The target is a phosphoglycerate mutase from the Patescibacteria group, a member of an enzyme family known for its role in glycolysis. The sequence used here may represent one domain of the protein.

Target sequence: MKKDLNCVMYIARHGETDWNMKKLLMGGGSDIPLNQNGEQQAKELSEHLDDIHFDAIFSSSLERATKTAEYVALKRKLAVKTTEALKERRFGPYEGKHYSVLNNELKDTLEKFDELPDEEKFSFKLHDGIESDEELEARVITYLREVSVAYQGKTVLILCHGAIMRFLLWKFGMGTYKQLDYDVVEIHNTAYIKVRSDGVDFFVDDVYRIEGLPEWRSLKSSKHVVV

The starting design is an 88-residue minibinder: DKKDEIANKVKEALIDVLEKKLEKEDDEEIKDFFKRLIARLKAMKSGKPSRSEFLLAKFIVLMVFRYFPDDIDPEFLKEIMEEVEEVR

The site combines a helical stretch of the target, from E134 to A150, with nearby loops carrying M1, L5, D198 to D201 and V227. Binder helix 3 lies along the helical stretch, while helix 2 faces the loops. All structures and outcomes that follow are computer predictions rather than measurements. Each variant is compared with the parent, the best design up to that point.

The first variant is E29Q+S52I. Binder E29 only grazes target K3, while S52, in helix 3, hydrogen-bonds to E137 and touches V227. The variant ranks better and becomes the parent. Q29 remains peripheral, but I52 rests against target E134, E137 and A138, although L55 and L56 lose contact with E137 and R145, respectively. Covering alanine and the aliphatic stems of the glutamates may be worth more than the serine's hydrogen bond, though neither substitution is tested alone.

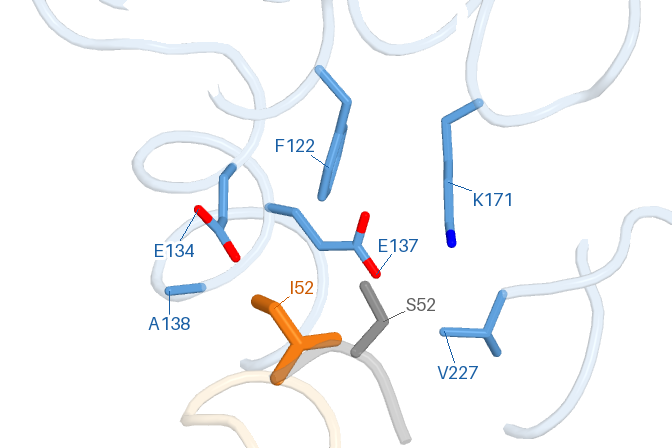
S52I near target E134, E137 and A138, with the old side chain gray, the new one orange and target residues blue. Here and below, any dashes link polar atoms that lie close in one sampled model; the text counts only contacts that most of the models share.

R51K+F59I+M63I alters helix 3, where R51 touches target A138, F59 covers R145, V149 and G199, and M63 meets V149. Predicted binding improves, and all three substitutions are kept. K51 only brushes A138, I59 lies against R145 and E146, and I63 takes over V149 and G199. Binder L56 gains V200, while F33 and R40 each lose a contact with it. The compact isoleucines may share this surface more comfortably than their predecessors.

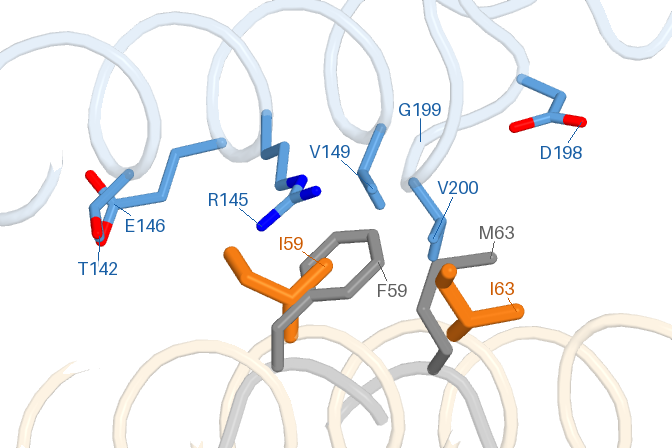
F59I and M63I beside target R145, E146, V149 and G199.

F33Y adds a hydroxyl to a helix 2 ring that contacts target L5 and D198. The ranking is essentially unchanged, so F33 stays. Tyrosine hydrogen-bonds to the D198 backbone and, along with several neighbours, touches M1. The new bond may merely repay the cost of taking the hydroxyl out of water.

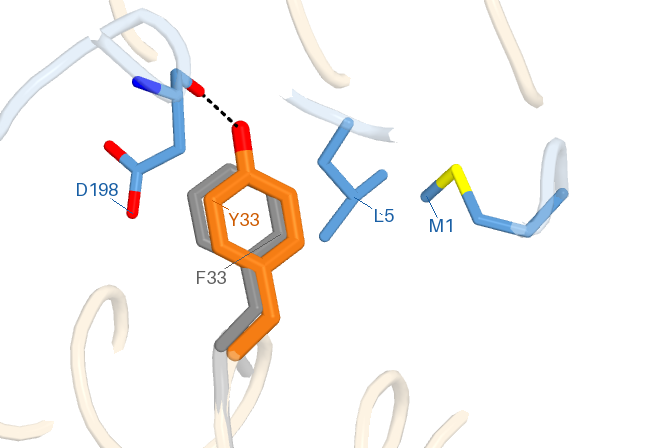
F33Y with target M1, L5 and D198.

In L56H+R66Q, the substituted leucine touches target R145 and V200, and the arginine hydrogen-bonds to the V149 backbone. This variant is predicted to bind far worse. Q66 preserves the backbone bond, whereas H56 keeps R145 but loses V200. A polar ring in place of a hydrophobic contact is the likelier cause, although losing the charge at 66 could contribute.

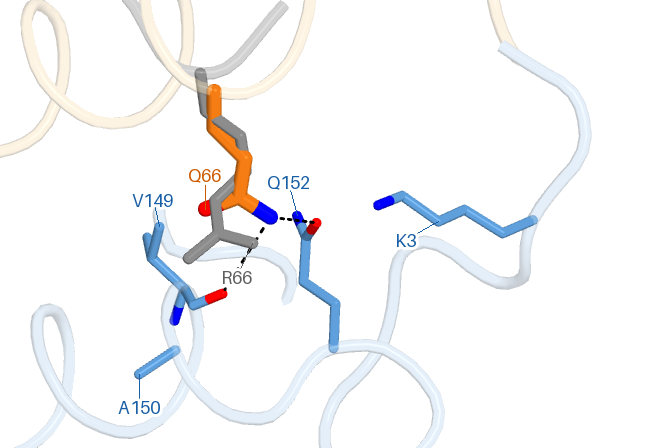
R66Q near target V149, A150 and Q152.

L55S+Y67I replaces a leucine lying against target A138 and a tyrosine hydrogen-bonded to Q152. It ranks worse than the parent. S55 forms a hydrogen bond to T142, and I67 scarcely reaches M1. The new polar contact apparently cannot make up for the lost cover over A138, the lost bond to Q152, or both.

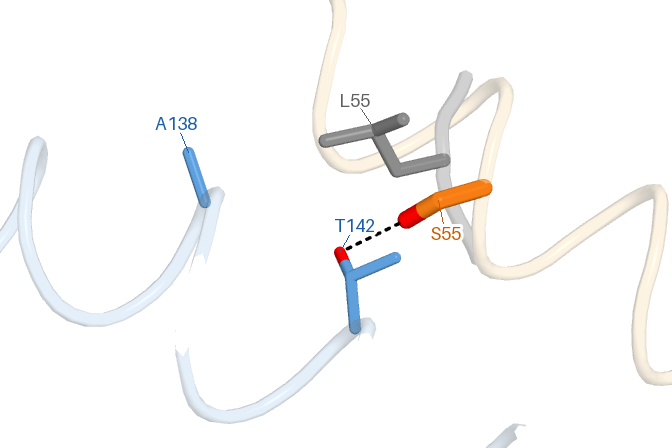
L55S beside target A138 and T142.

L37F+I59M changes both helices: L37 contacts target V200, and I59 contacts R145 and E146. Predicted binding is far worse. The binder cannot be placed reliably, so new contacts are unknown. A larger ring at 37 may crowd V200, or flexible methionine may fit less well than isoleucine.

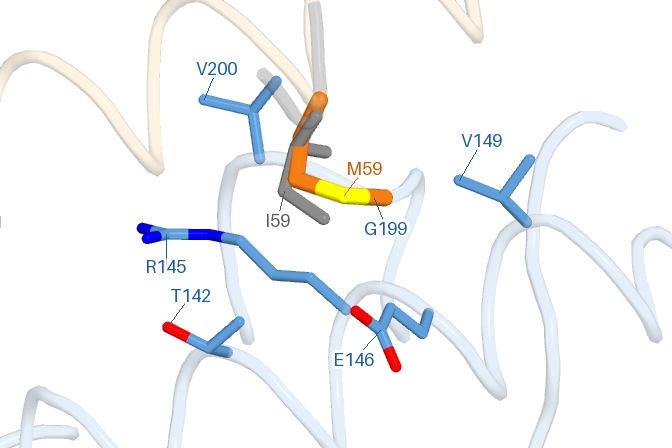
I59M with target R145, E146 and V149.

L56I+R66D again alters the leucine against target R145 and V200 and the arginine bonded to the V149 backbone. The pair ranks far worse, and its binding position is uncertain. Aspartate is short and negative, making it a poor partner for a backbone carbonyl, while isoleucine branches closer to the helix than leucine. Either could be responsible.

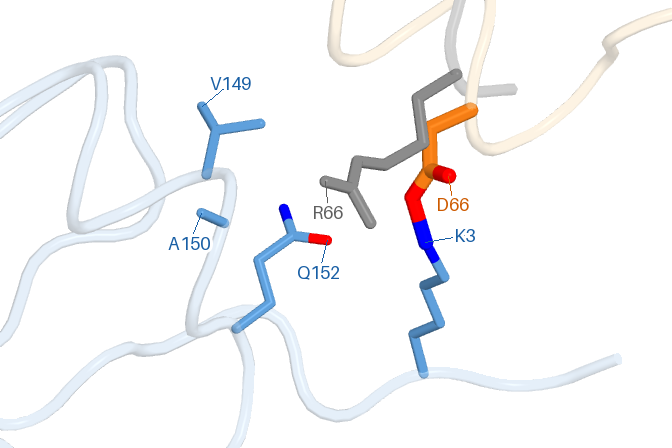
R66D near target K3, V149 and Q152.

I52Y+I63H puts rings where the parent's isoleucines meet target E137 and A138, and V149 and G199, respectively. The variant is predicted to bind far worse, with no dependable arrangement of the complex. Tyrosine may be too bulky for the first patch, and histidine too polar for the second.

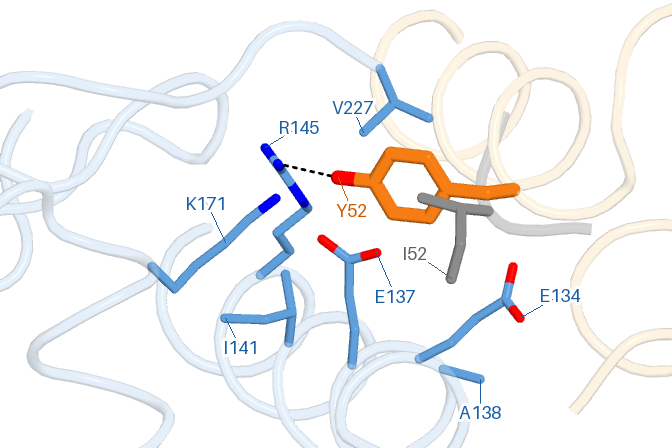
I52Y near target E134, E137 and A138.

R36Y+R66I+R88Q removes three arginines. R36 forms salt bridges with target D198 and D201, R66 bonds to the V149 backbone, and terminal R88 pairs with E146. The result ranks far worse and has no reliable placement. Stripping positive charge from an acidic site is a plausible cause, but the individual costs cannot be separated.

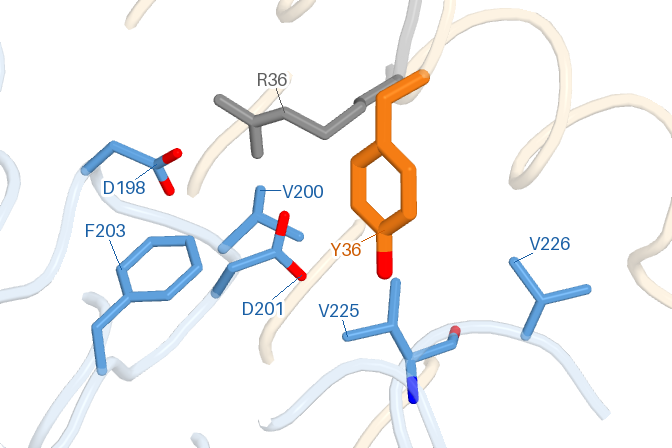
R36Y near target D198 and D201, with the variant laid onto the earlier design's pose.

R36Y+R40E concentrates on helix 2. Alongside the R36 salt bridges, binder R40 pairs with target D201 and touches V200, but also sits near the like charge of R145. Predicted binding is again far worse, and the docking is uncertain. The target's aspartates lose both positive partners, and E40 would probably repel D201.

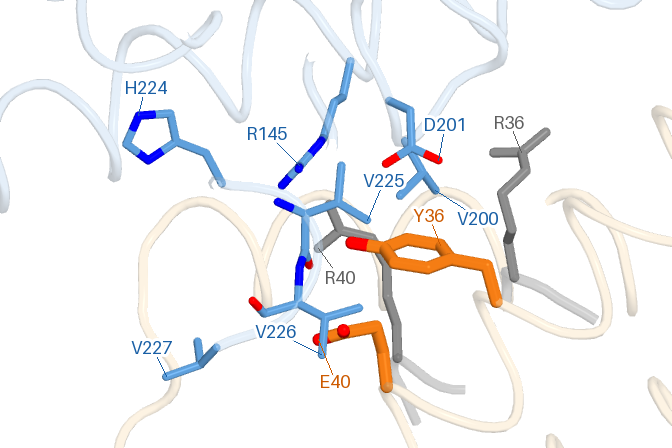
R40E and R36Y near target R145, V200 and D201, with the variant laid onto the earlier design's pose.

A57L+R66K combines a substitution at an alanine with no steady target contact and another at the arginine bonded to the V149 backbone. This variant ranks better and becomes the parent. K66 keeps that bond and adds one to Q152, while binder I30, F34 and Y67 gain contact with M1. Lysine may suit this polar edge better, although L57, still out of contact, could help indirectly through the binder's fold.

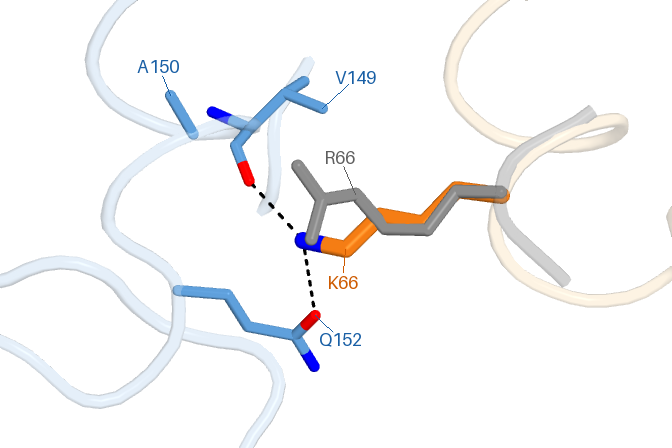
R66K with target V149, A150 and Q152.

F33Y+R40F+L55N alters the ring against target M1, L5 and D198, the arginine paired with D201, and the leucine over A138. It is predicted to bind far worse. Y33 bonds to the D198 backbone, F40 touches V200 without the salt bridge, and N55 hydrogen-bonds to T142 and the A138 backbone. Binder L37 loses V200. Since F33Y alone was neutral, suspicion falls on the other substitutions, and N55 echoes S55 in trading hydrophobic cover for polar contacts.

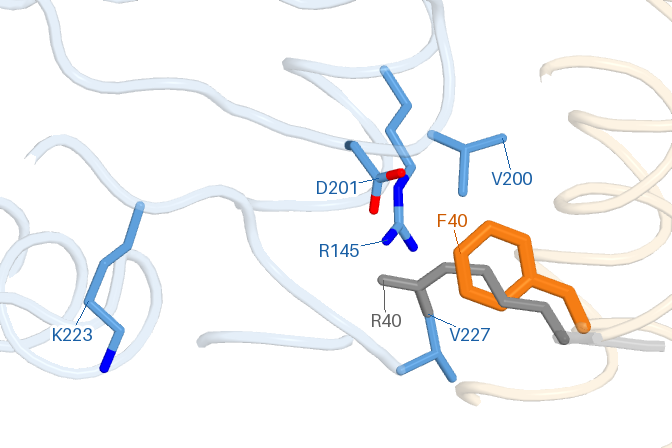
R40F near target R145, V200 and D201.

F33M+R36A+L37M remodels the face of helix 2 that meets target M1, L5, D198, V200 and D201. The variant ranks far worse, and no trustworthy complex emerges. Loss of the R36 salt bridges recurs as a suspect, though the two flexible methionines may also fit poorly.

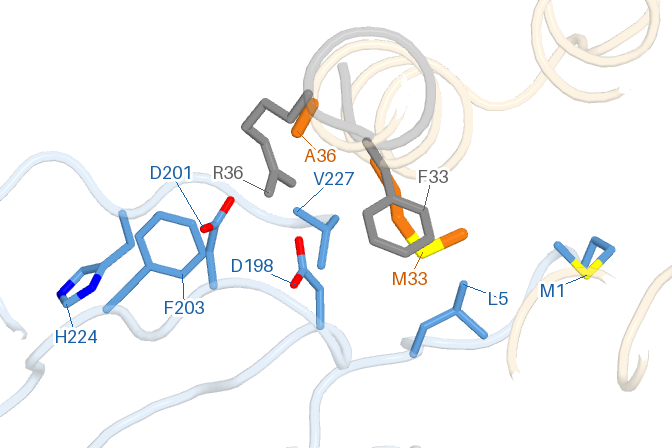
F33M and R36A near target M1, L5, D198 and D201.

R40A+Y67H truncates the arginine contacting target V200 and D201 and replaces the tyrosine contacting M1 and Q152. Predicted binding is about the same, and the parent is retained. A40 makes no steady contact, while H67 preserves both the M1 contact and the Q152 hydrogen bond, and F68 gains M1. R40 thus seems dispensable, perhaps because repulsion from R145 offsets its salt bridge.

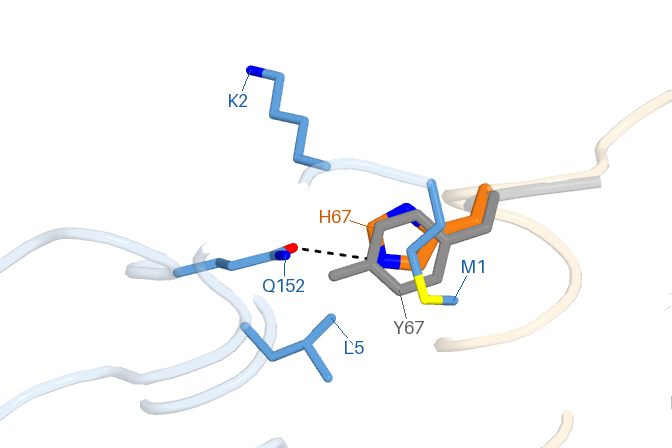
Y67H with target M1 and Q152.

K58Y replaces a helix 3 lysine that forms a salt bridge with target E146. The variant is predicted to bind better and is carried forward. Y58 hydrogen-bonds to E146 and lays its ring against both T142 and E146. Here the gain belongs to a single substitution, probably because it adds buried surface while keeping a polar partner for the glutamate.

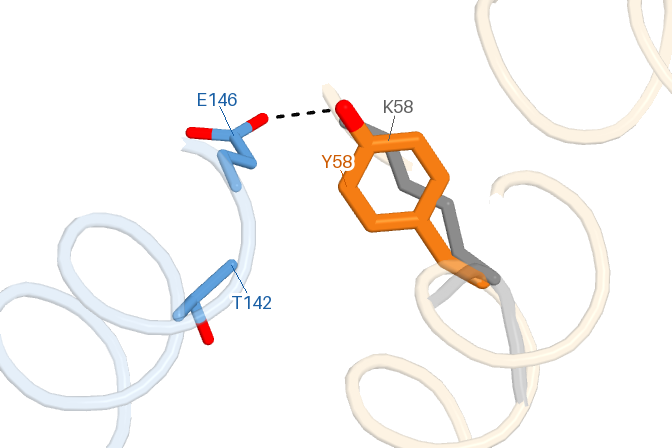
K58Y beside target T142 and E146.

I59L exchanges the isoleucine against target R145 and E146 for its isomer. The variant ranks worse. L59 touches the same residues, but neighbouring Y58 loses contact with T142. Branching geometry appears to matter, perhaps by setting how closely this part of the helix sits.

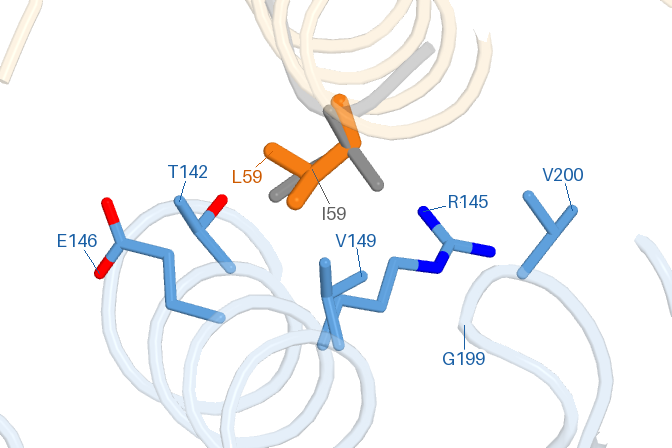
I59L with target T142, R145 and E146.

R40F+A43K replaces the arginine that contacts target V200, D201 and now the V227 backbone, together with an alanine outside the interface. The ranking holds level, and neither substitution is kept. F40 only skims V227 and K43 finds no steady partner, while binder F33, L56 and R88 gain contacts with V200, R145 and R139, respectively. This tolerance suggests that L55N, or the combination itself, caused the earlier drop with F33Y+R40F+L55N.

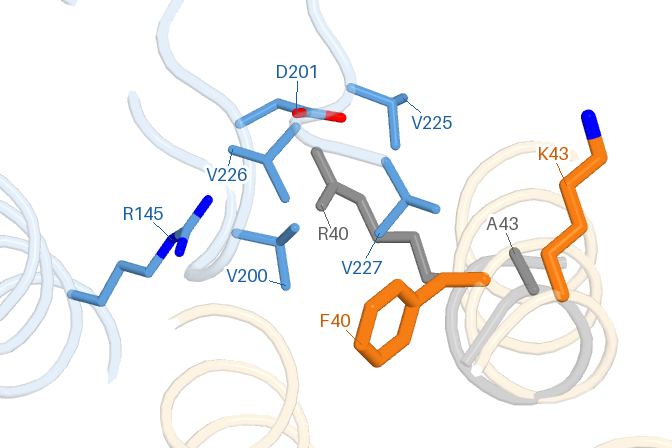
R40F and A43K near target V200, D201 and V227.

S46T+E53D changes a loop residue and a helix 3 residue, neither in steady contact with the target. Predicted binding shows no appreciable change, so the parent stands. The new side chains also stay clear of the target, as might be expected for conservative substitutions outside the interface.

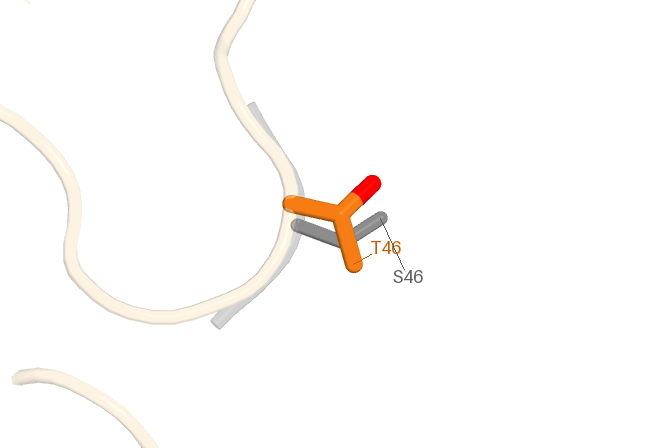
S46T, with no target residue close enough to be drawn.

The best design is therefore the K58Y variant, which carries E29Q+R51K+S52I+A57L+K58Y+F59I+M63I+R66K. It ranks far better than the starting design, and its interface is predicted with confidence.

Final sequence: DKKDEIANKVKEALIDVLEKKLEKEDDEQIKDFFKRLIARLKAMKSGKPSKIEFLLLYIIVLIVFKYFPDDIDPEFLKEIMEEVEEVR

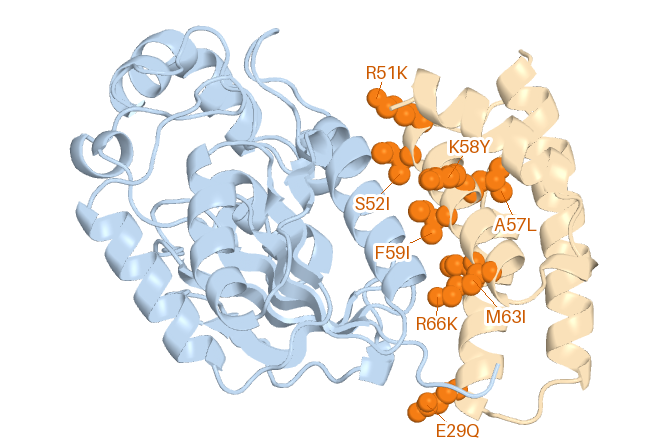
The final complex, with the target pale blue, the binder pale orange and side chains that differ from the start shown as orange spheres.

The predictions favor a largely hydrophobic face on binder helix 3: isoleucine at 52 over target E134, E137 and A138, leucine at 55 and 56 against A138 and V200, and isoleucine at 59 and 63 spanning R145, E146, V149 and G199. At its edges, they favor tyrosine at 58 for T142 and E146, lysine at 66 for the V149 backbone, and a hydrogen-bonding ring at 67 for Q152. On helix 2, they support an aromatic residue at 33 against M1 and L5, leucine at 37 against V200, and arginine at 36 for D198 and D201, whereas position 40 is more permissive.

The changes to avoid are polar residues at 55, 56 or 63, bulkier rings at 37 or 52, loss of the positive charge at 36 or 66, an acid at 40, and even leucine at 59. Only the preferences at 58 and 59 and the tolerance of tyrosine at 33 rest on single substitutions; the others are inferred from combinations. Overall, the predictions favor closely fitting nonpolar contacts, with hydrogen bonds that supplement them rather than replace them.